The target was an Hpt domain-containing protein from Planctomycetota.

Target sequence: MIRLKNMDSVQPIYSQLACDPEIADIVDMFVSEIPGRVEKMLRQLNEKNWDELQRTAHQLKGSAGSYGFEPLSPSAHRVEQAIRNGEPEETIRQCVVELIDLCGQVRCGRPE

Starting minibinder sequence: GVKIKMKAKLTKEERAKYRMILVDAATDKEAFKEVLKELIKNSEDKQFLITLAKLLAKYKKVVSPKDAEALFKMIDEKIKEVEKKEQ

Predicted complex (target, then binder):
């Protein structure tokens, strides 16, 4: 484990739809696009482009759920909410870092 | 609204791109309905229409049962139209 010891490291996130032949290929395509979305969010955060960052987080919240990556949706929602509520920049940054960390856990293929 | 223009025959990659557009819309029932209707109306590819039916079945809870039934009917009617043209 592969097994017990992976509880101390980054846990992979697999799609709930990964075994569905009707969607598995576009799930893999969604996963391949995630690094680009992470880079976009980091740029938007660094430039303090809050409107665009909120839009990117909103889009990710919706699409992650639709492709079976539900664990990302609450984190993306927190970014959205922090910006919508006018929270301090440091709070927004913390929410974005949390979301990016989860994005790094996303994997193609099937879970166990 | 989303405006969709499609070729009569789609490659596998093109079908995947359109499928992603629909799945991306699946968190908003009005967007999902609008996108699916446009895909149905503009498709001349039977395989793609069959795929849309399977996707609708998977995401049918996004819309009301009445809307889902109407959308399935639209797909079925469009498949029949395309089949006649391919004969």
């Amino acid at each position: 484990m592969i097994r017990l010891k992976n509880m101390d490291s980054v846990q992979p996130i697999y799609s709930q739809l990964a075994c569905d032949p009707e969607i598995a290929d576009i799930v893999d395509m969604f996963v391949s696009e995630i690094p680009g979305r992470v880079e976009k969010m980091l740029r938007q955060l660094n430039e303090k482009n809050w409107d665009e960052l909120q839009r990117t987080a909103h889009q990710l919240k919706g699409s992650a759920g639709s492709y079976g990556f539900e664990p990302l949706s609450p984190s993306a929602h927190r970014v959205e909410q922090a910006i919508r509520n006018g929270e301090p920049e440091e709070t927004i940054r913390q929410c974005v870092v949390e979301l990016i960390d989860l994005c790094g856990q996303v994997r193609c293929g099937r879970p166990e | 609204g989303v405006k969709i223009k499609m070729k009569a025959k789609l490659t596998k990659e093109e079908r995947a791109k359109y499928r992603m557009i629909l799945v991306d819309a699946a968190t908003d029932k009005e967007a999902f309905k609008e996108v699916l209707k446009e895909l149905i109306k503009n498709s001349e590819d039977k395989q793609f229409l069959i795929t849309l039916a399977k996707l609708l079945a998977k995401y049918k809870k996004v819309v009301s049962p009445k809307d889902a039934e109407a959308l399935f009917k639209m797909i079925d009617e469009k498949i029949k139209e395309v089949e006649k043209k391919e004969q």

Every structure and outcome described here was computed by a model and has not been verified by measurement.

What R19L, A26I and L55F produced together in the starting binder was much weaker predicted binding. In the binder's first helix, R19 had formed a salt bridge with target D25, hydrogen-bonded to the backbone of target E22 and rested against target I26. Binder A26 and L55, the latter in the third helix, had only grazed the target. The variant could not be placed reliably, so lost polar contacts and added bulk could not be told apart as causes. The starting design remained the running best.

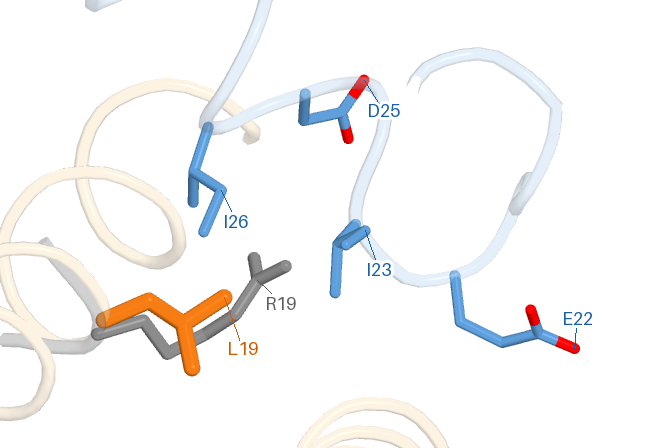
R19L near target E22, I23, D25 and I26, with the old side chain in gray, the new one in orange and the target's residues in blue. Dashes in these pictures mark polar contacts in a single prediction; the discussion ignores those that don't recur across predictions.

Should the binder carry A16T, K17L and K54R, its affinity was predicted to fall steeply. Binder A16 had lain against target M29, K17 had made no lasting contact, and K54 had paired with target E22. Arginine kept the positive charge, while branched threonine may have needed more room than alanine. With no dependable model of the complex, this remained conjecture, and the variant was dropped.

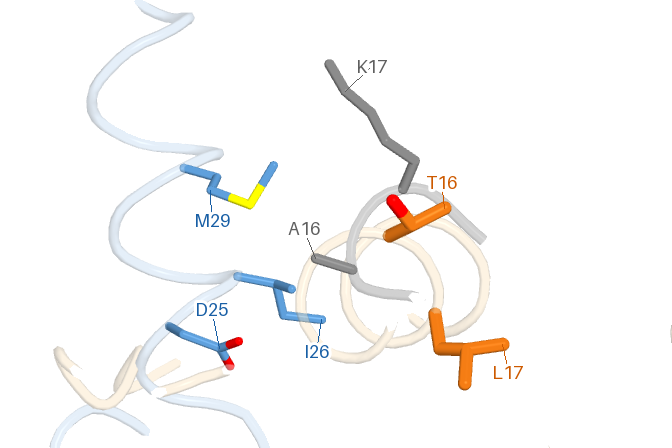
A16T and K17L overlaid on the earlier pose, beside target D25, I26 and M29.

The effect of L55A on predicted binding, judged against the running best, was a large reduction. Binder L55 had only brushed target E22 and I23, yet trimming it left the binding arrangement uncertain. Such faint contacts did not explain the loss, though the leucine may have filled space between the binder's helices and the target. L55 stayed.

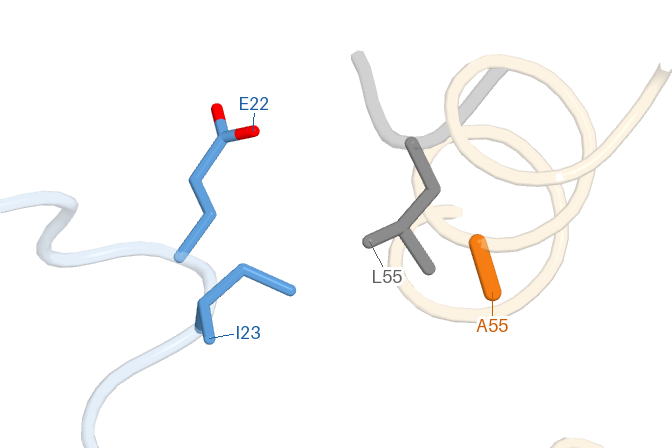
L55A beside target E22 and I23.

For the M20R variant, binding to the target probably improved, according to the model. In the first helix, binder M20 had nestled among target I26, M29, F30 and Y67. Arginine still reached all but F30, hydrogen-bonded to Y67 and added a salt bridge with target E33. Its long stem could apparently cover the hydrophobic patch while its tip reached the acid. That seemed to outweigh the nearby positive charge of target R37 and the loosening of binder A16 from target M29. This variant became the running best.

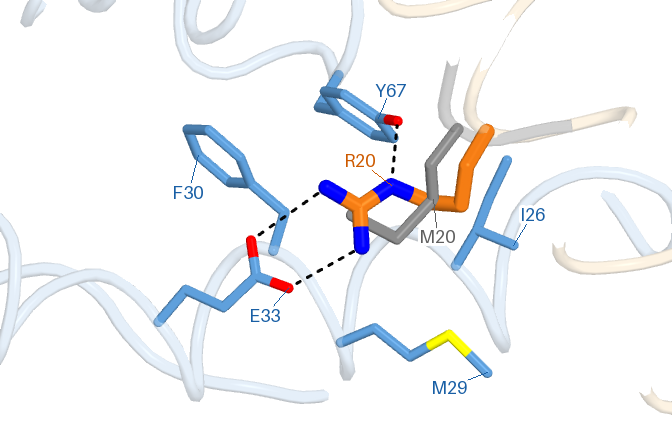
M20R among target I26, M29, F30, E33 and Y67.

What V23A, L55H and Y59E produced was far weaker predicted binding, and they were discarded. Binder V23 had sat against target I26, S66 and Y67. Binder L55 and Y59 had both touched target I23, with Y59 also hydrogen-bonding to the backbone of target S66. No clear pose emerged. Each mutation shrank a hydrophobic contact or made it polar, so any of them could have contributed.

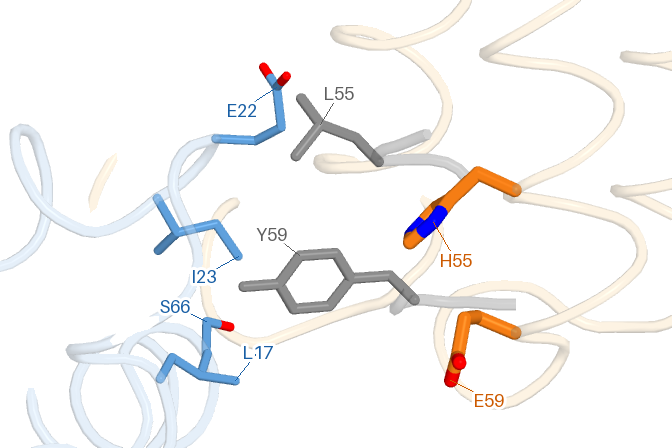
Y59E and L55H overlaid on the earlier pose, near target L17, E22, I23 and S66.

With R19N, D24E and T51N in the binder, its affinity was expected to drop sharply. Asparagine could not preserve the salt bridge from binder R19 to target D25, and the longer glutamate may have disturbed the hydrogen bond from binder D24 to target Y67. Binder T51 had scarcely reached target E22. The model offered no trustworthy complex in which to check these ideas, and none of the mutations was kept.

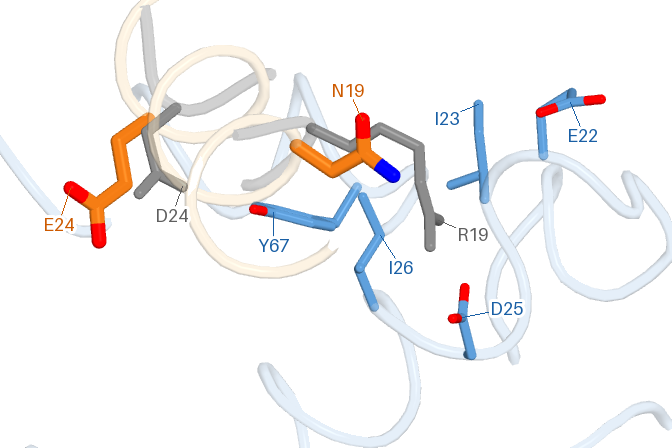
R19N and D24E overlaid on the earlier pose, near target E22, D25, I26 and Y67.

The computed effect of T51Y, K58D and Y59D, all in the binder's third helix, was a severe reduction in binding. Binder K58 had formed a salt bridge with target D20 and, like Y59, had leaned on target I23. The aspartates probably put negative charge near an acidic surface, while tyrosine added bulk near target E22. The variant found no settled position and was set aside.

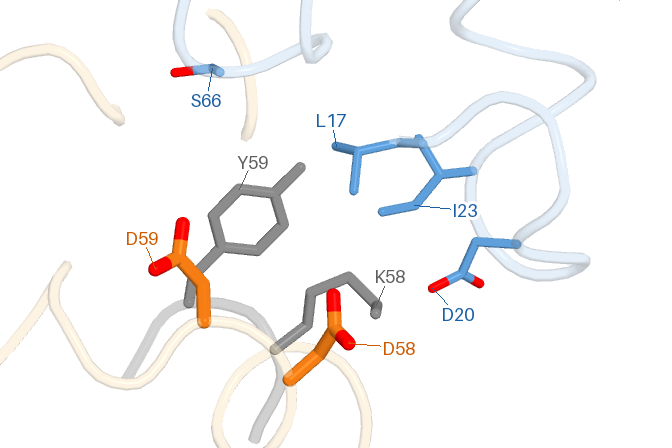
K58D and Y59D overlaid on the earlier pose, near target L17, D20, I23 and S66.

For the R20E variant, predicted binding deteriorated greatly, and no reliable pose remained. Binder R20 had spanned target I26, M29 and Y67 to pair with target E33. Glutamate would likely repel E33, and it covers hydrophobic surface less well than either methionine or the stem of arginine. R20 was retained.

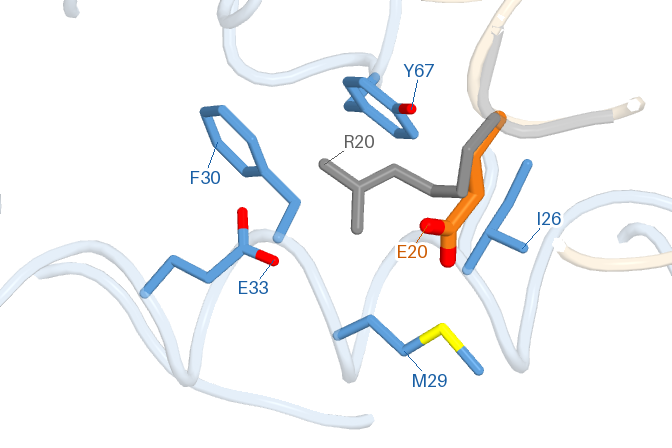
R20E overlaid on the earlier pose, among target I26, M29, F30, E33 and Y67.

What A16S, A26L and L55F yielded was much weaker modelled binding. Binder A16 had skimmed target D25, I26 and M29, binder A26 had skimmed target S66, and binder L55 had rested on target I23. The larger residues at 26 and 55 may have crowded a close fit, but the complex was too uncertain to assign a cause. The running best was unchanged.

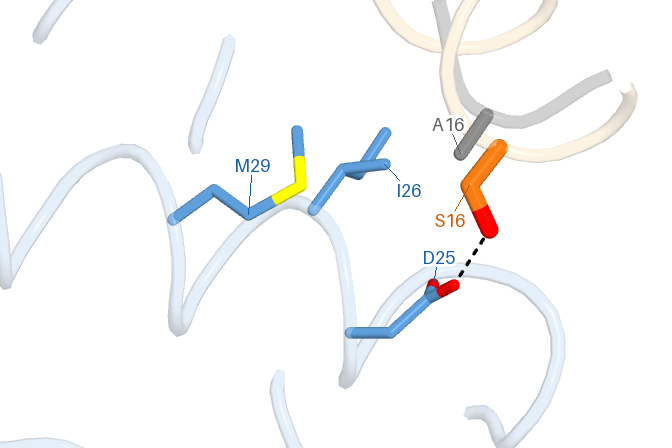
A16S beside target D25, I26 and M29.

Should the binder carry R19L, Q47K and L71F, its affinity was predicted to rise. Binder L19 gave up arginine's polar contacts and lay against target E22 and I26. K47, in the third helix, gained a salt bridge with target E22, where glutamine had made no lasting contact. Position 71, in the fourth helix, stayed clear of the target.

Neighbors shifted too. Binder K12 paired with target D25, binder R15 paired with target E22, and binder K54 moved from target E22 to D20, while binder R20 and D24 lay less closely against target Y67. All three mutations entered the running best. R19L had also appeared in the first variant, a reminder that a group's outcome need not describe each member.

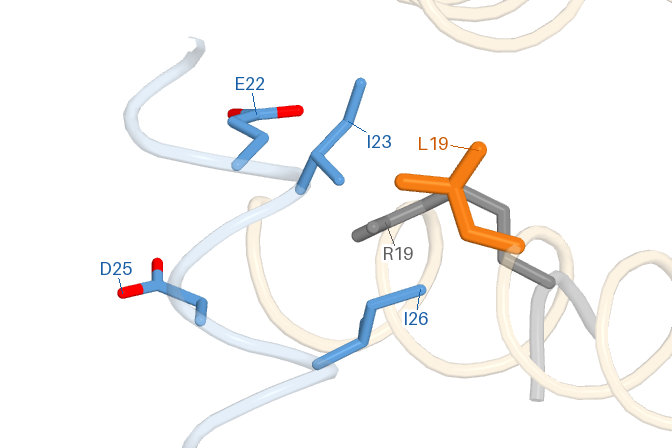
R19L beside target E22, I23, D25 and I26.

The predicted effect of D24N, T51N and L55E, judged against the new running best, was a large reduction in binding. Binder D24 had hydrogen-bonded to target Y67, T51 had lightly met target D20, E22 and I23, and L55 had contacted target I23. Placing glutamate against an isoleucine flanked by acids was a plausible cause, although the mutations were not separated and the pose was unresolved. They were not kept.

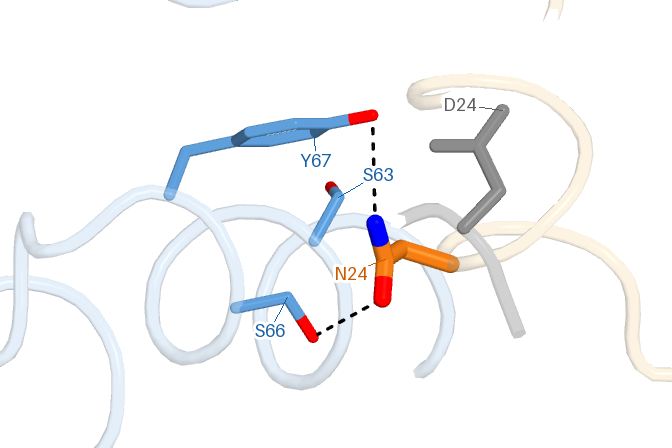
D24N near target S63, S66 and Y67.

For the Y59F variant, modelled binding persisted essentially unchanged. Without its hydroxyl, binder residue 59 lost the hydrogen bond to the backbone of target S66, but the ring still rested on target L17. That bond apparently contributed little overall. With no clear gain, the running best kept its tyrosine.

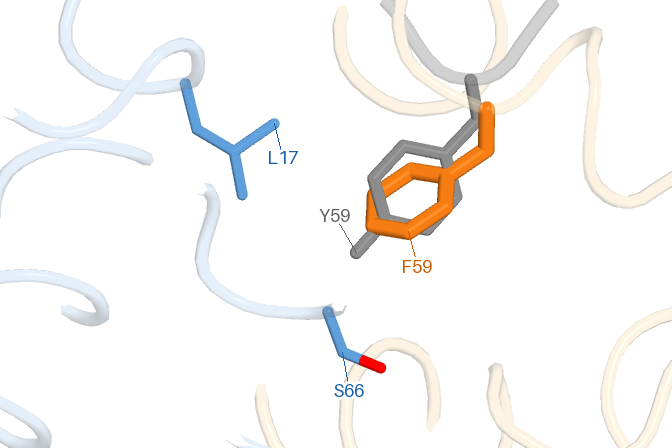
Y59F beside target L17 and S66.

What the reversal L19R produced was far weaker predicted binding. Binder R19 recovered its salt bridge with target D25 and its hydrogen bond to the backbone of target E22, and other earlier contacts returned. However, binder K12 and R15 lost their salt bridges to target D25 and E22, and binder K54 swung back toward target E22. This single mutation showed that leucine mattered in this background, perhaps because it covered target I26 while leaving the acids free for neighboring side chains. L19 stayed.

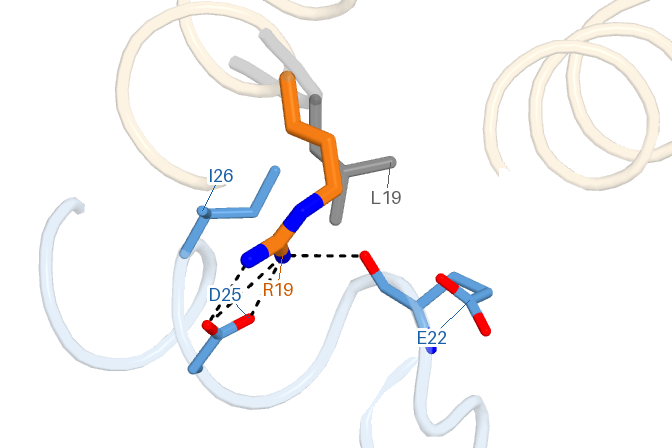
L19R beside target E22, D25 and I26.

With T27P, the binder's affinity was expected to hold about steady. In the loop after the first helix, threonine and proline both lay against target G62. This suggested that the contact needed a compact residue more than a hydroxyl. The running best retained T27.

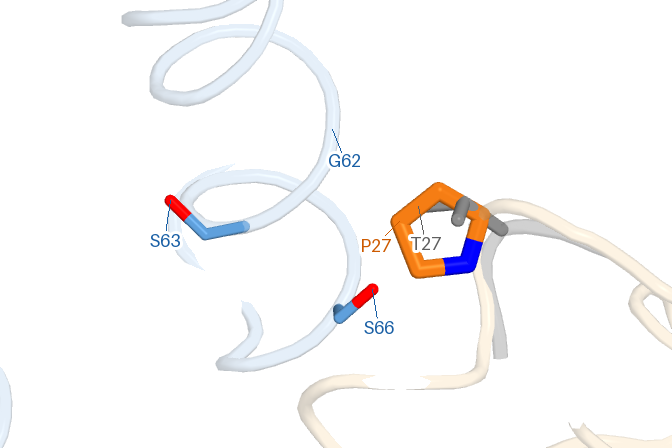
T27P near target G62, S63 and S66.

The effect of A16E, L55I and Y59G on computed binding was a steep reduction. Glutamate brought a charge to where binder A16 had grazed target I26 and M29. Isoleucine changed the shape of the binder side chain facing target I23, and glycine, a poor helix former, removed the ring that had met target L17. The model could not dock the variant convincingly, leaving the share of each mutation unknown, and it was dropped.

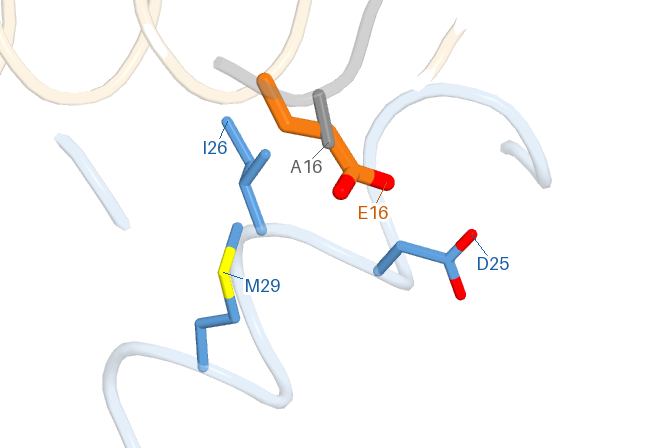
A16E near target D25, I26 and M29.

For the variant with A53K, K58H and Y59F, binding probably improved, by the model's estimate. Binder residue 53 made no lasting target contact before or after, and H58 rested on target L17 as lysine had. Binder F59 left target L17 and lay against target S66, without tyrosine's hydrogen bond. Meanwhile, binder L19 eased away from target E22, and binder V23 from target I26. These contacts did not explain the gain. Since Y59F alone had been neutral, the other mutations or the combination presumably mattered. All three joined the running best.

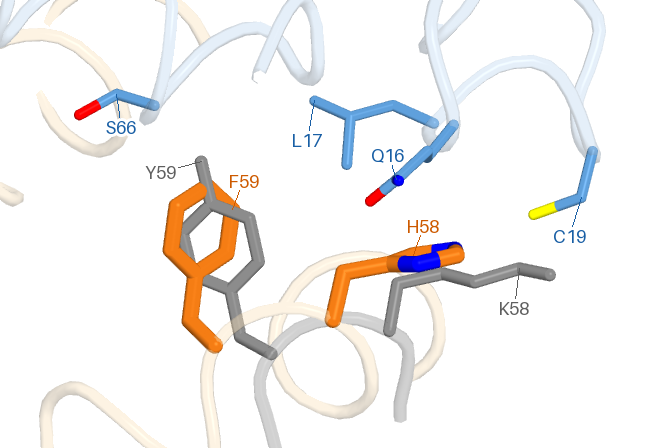
K58H and Y59F near target Q16, L17, C19 and S66.

What T27N, N42D and F59Y produced was weaker predicted binding. Binder N27 kept the contact with target G62 and added a hydrogen bond to target S66, while binder Y59 regained its bond to the S66 backbone. Residue 42, in the binder's second helix, stayed away from the target. The new bonds may not have repaid the cost of taking polar groups out of water, or D42 may have acted indirectly. The variant was not adopted.

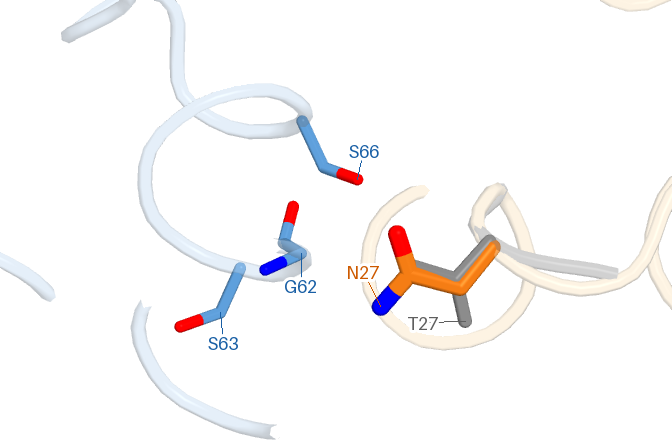
T27N near target G62, S63 and S66.

The best design overall therefore carried R19L, M20R, Q47K, A53K, K58H, Y59F and L71F. It was predicted to bind far better than the starting design, with a confidently modelled interface.

Final sequence: GVKIKMKAKLTKEERAKYLRILVDAATDKEAFKEVLKELIKNSEDKKFLITLKKLLAHFKKVVSPKDAEAFFKMIDEKIKEVEKKEQ

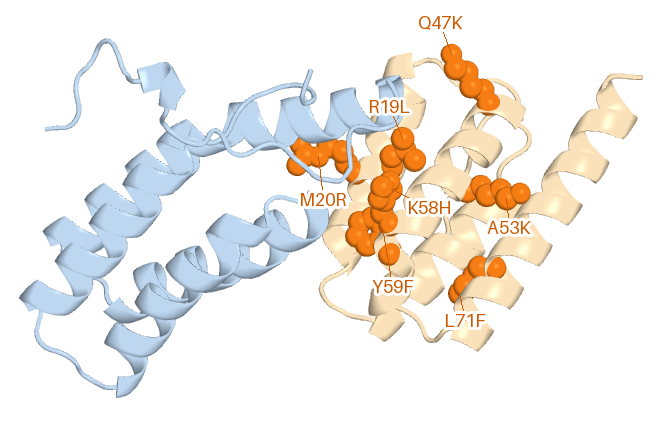
The final complex, with the target in pale blue, the binder in pale orange and the side chains that differ from the start as orange spheres.

The predictions favored a binder whose first and third helices covered the target's hydrophobic patches and met the surrounding acids with positive charges. The clearest preferences, each tested by a single mutation, were at binder positions 19, 20 and 55. Leucine at 19 lay against target I26. Arginine at 20 covered target I26 and M29 while reaching E33 and Y67. Leucine at 55 faced target I23, and every variant that replaced it fared much worse, though only alanine was tried alone.

Around these, the favored design set binder V23 against target S66 and Y67, binder D24 against target Y67, binder T51 against target I23 and binder H58 against target L17. Either aromatic residue tried served at binder position 59, near target S66, and either threonine or proline at 27, against target G62. Binder K12 paired with target D25, binder R15 and K47 with target E22, and binder K54 with target D20.

The predictions argued against glutamate at binder position 20, alanine at 55 and a return to arginine at 19. Less certainly, because these came in groups, they disfavored new acids at 16, 55, 58 and 59, added bulk at 26, and loss of the ring at 59. Extra hydrogen bonds to target S66 brought no evident predicted benefit.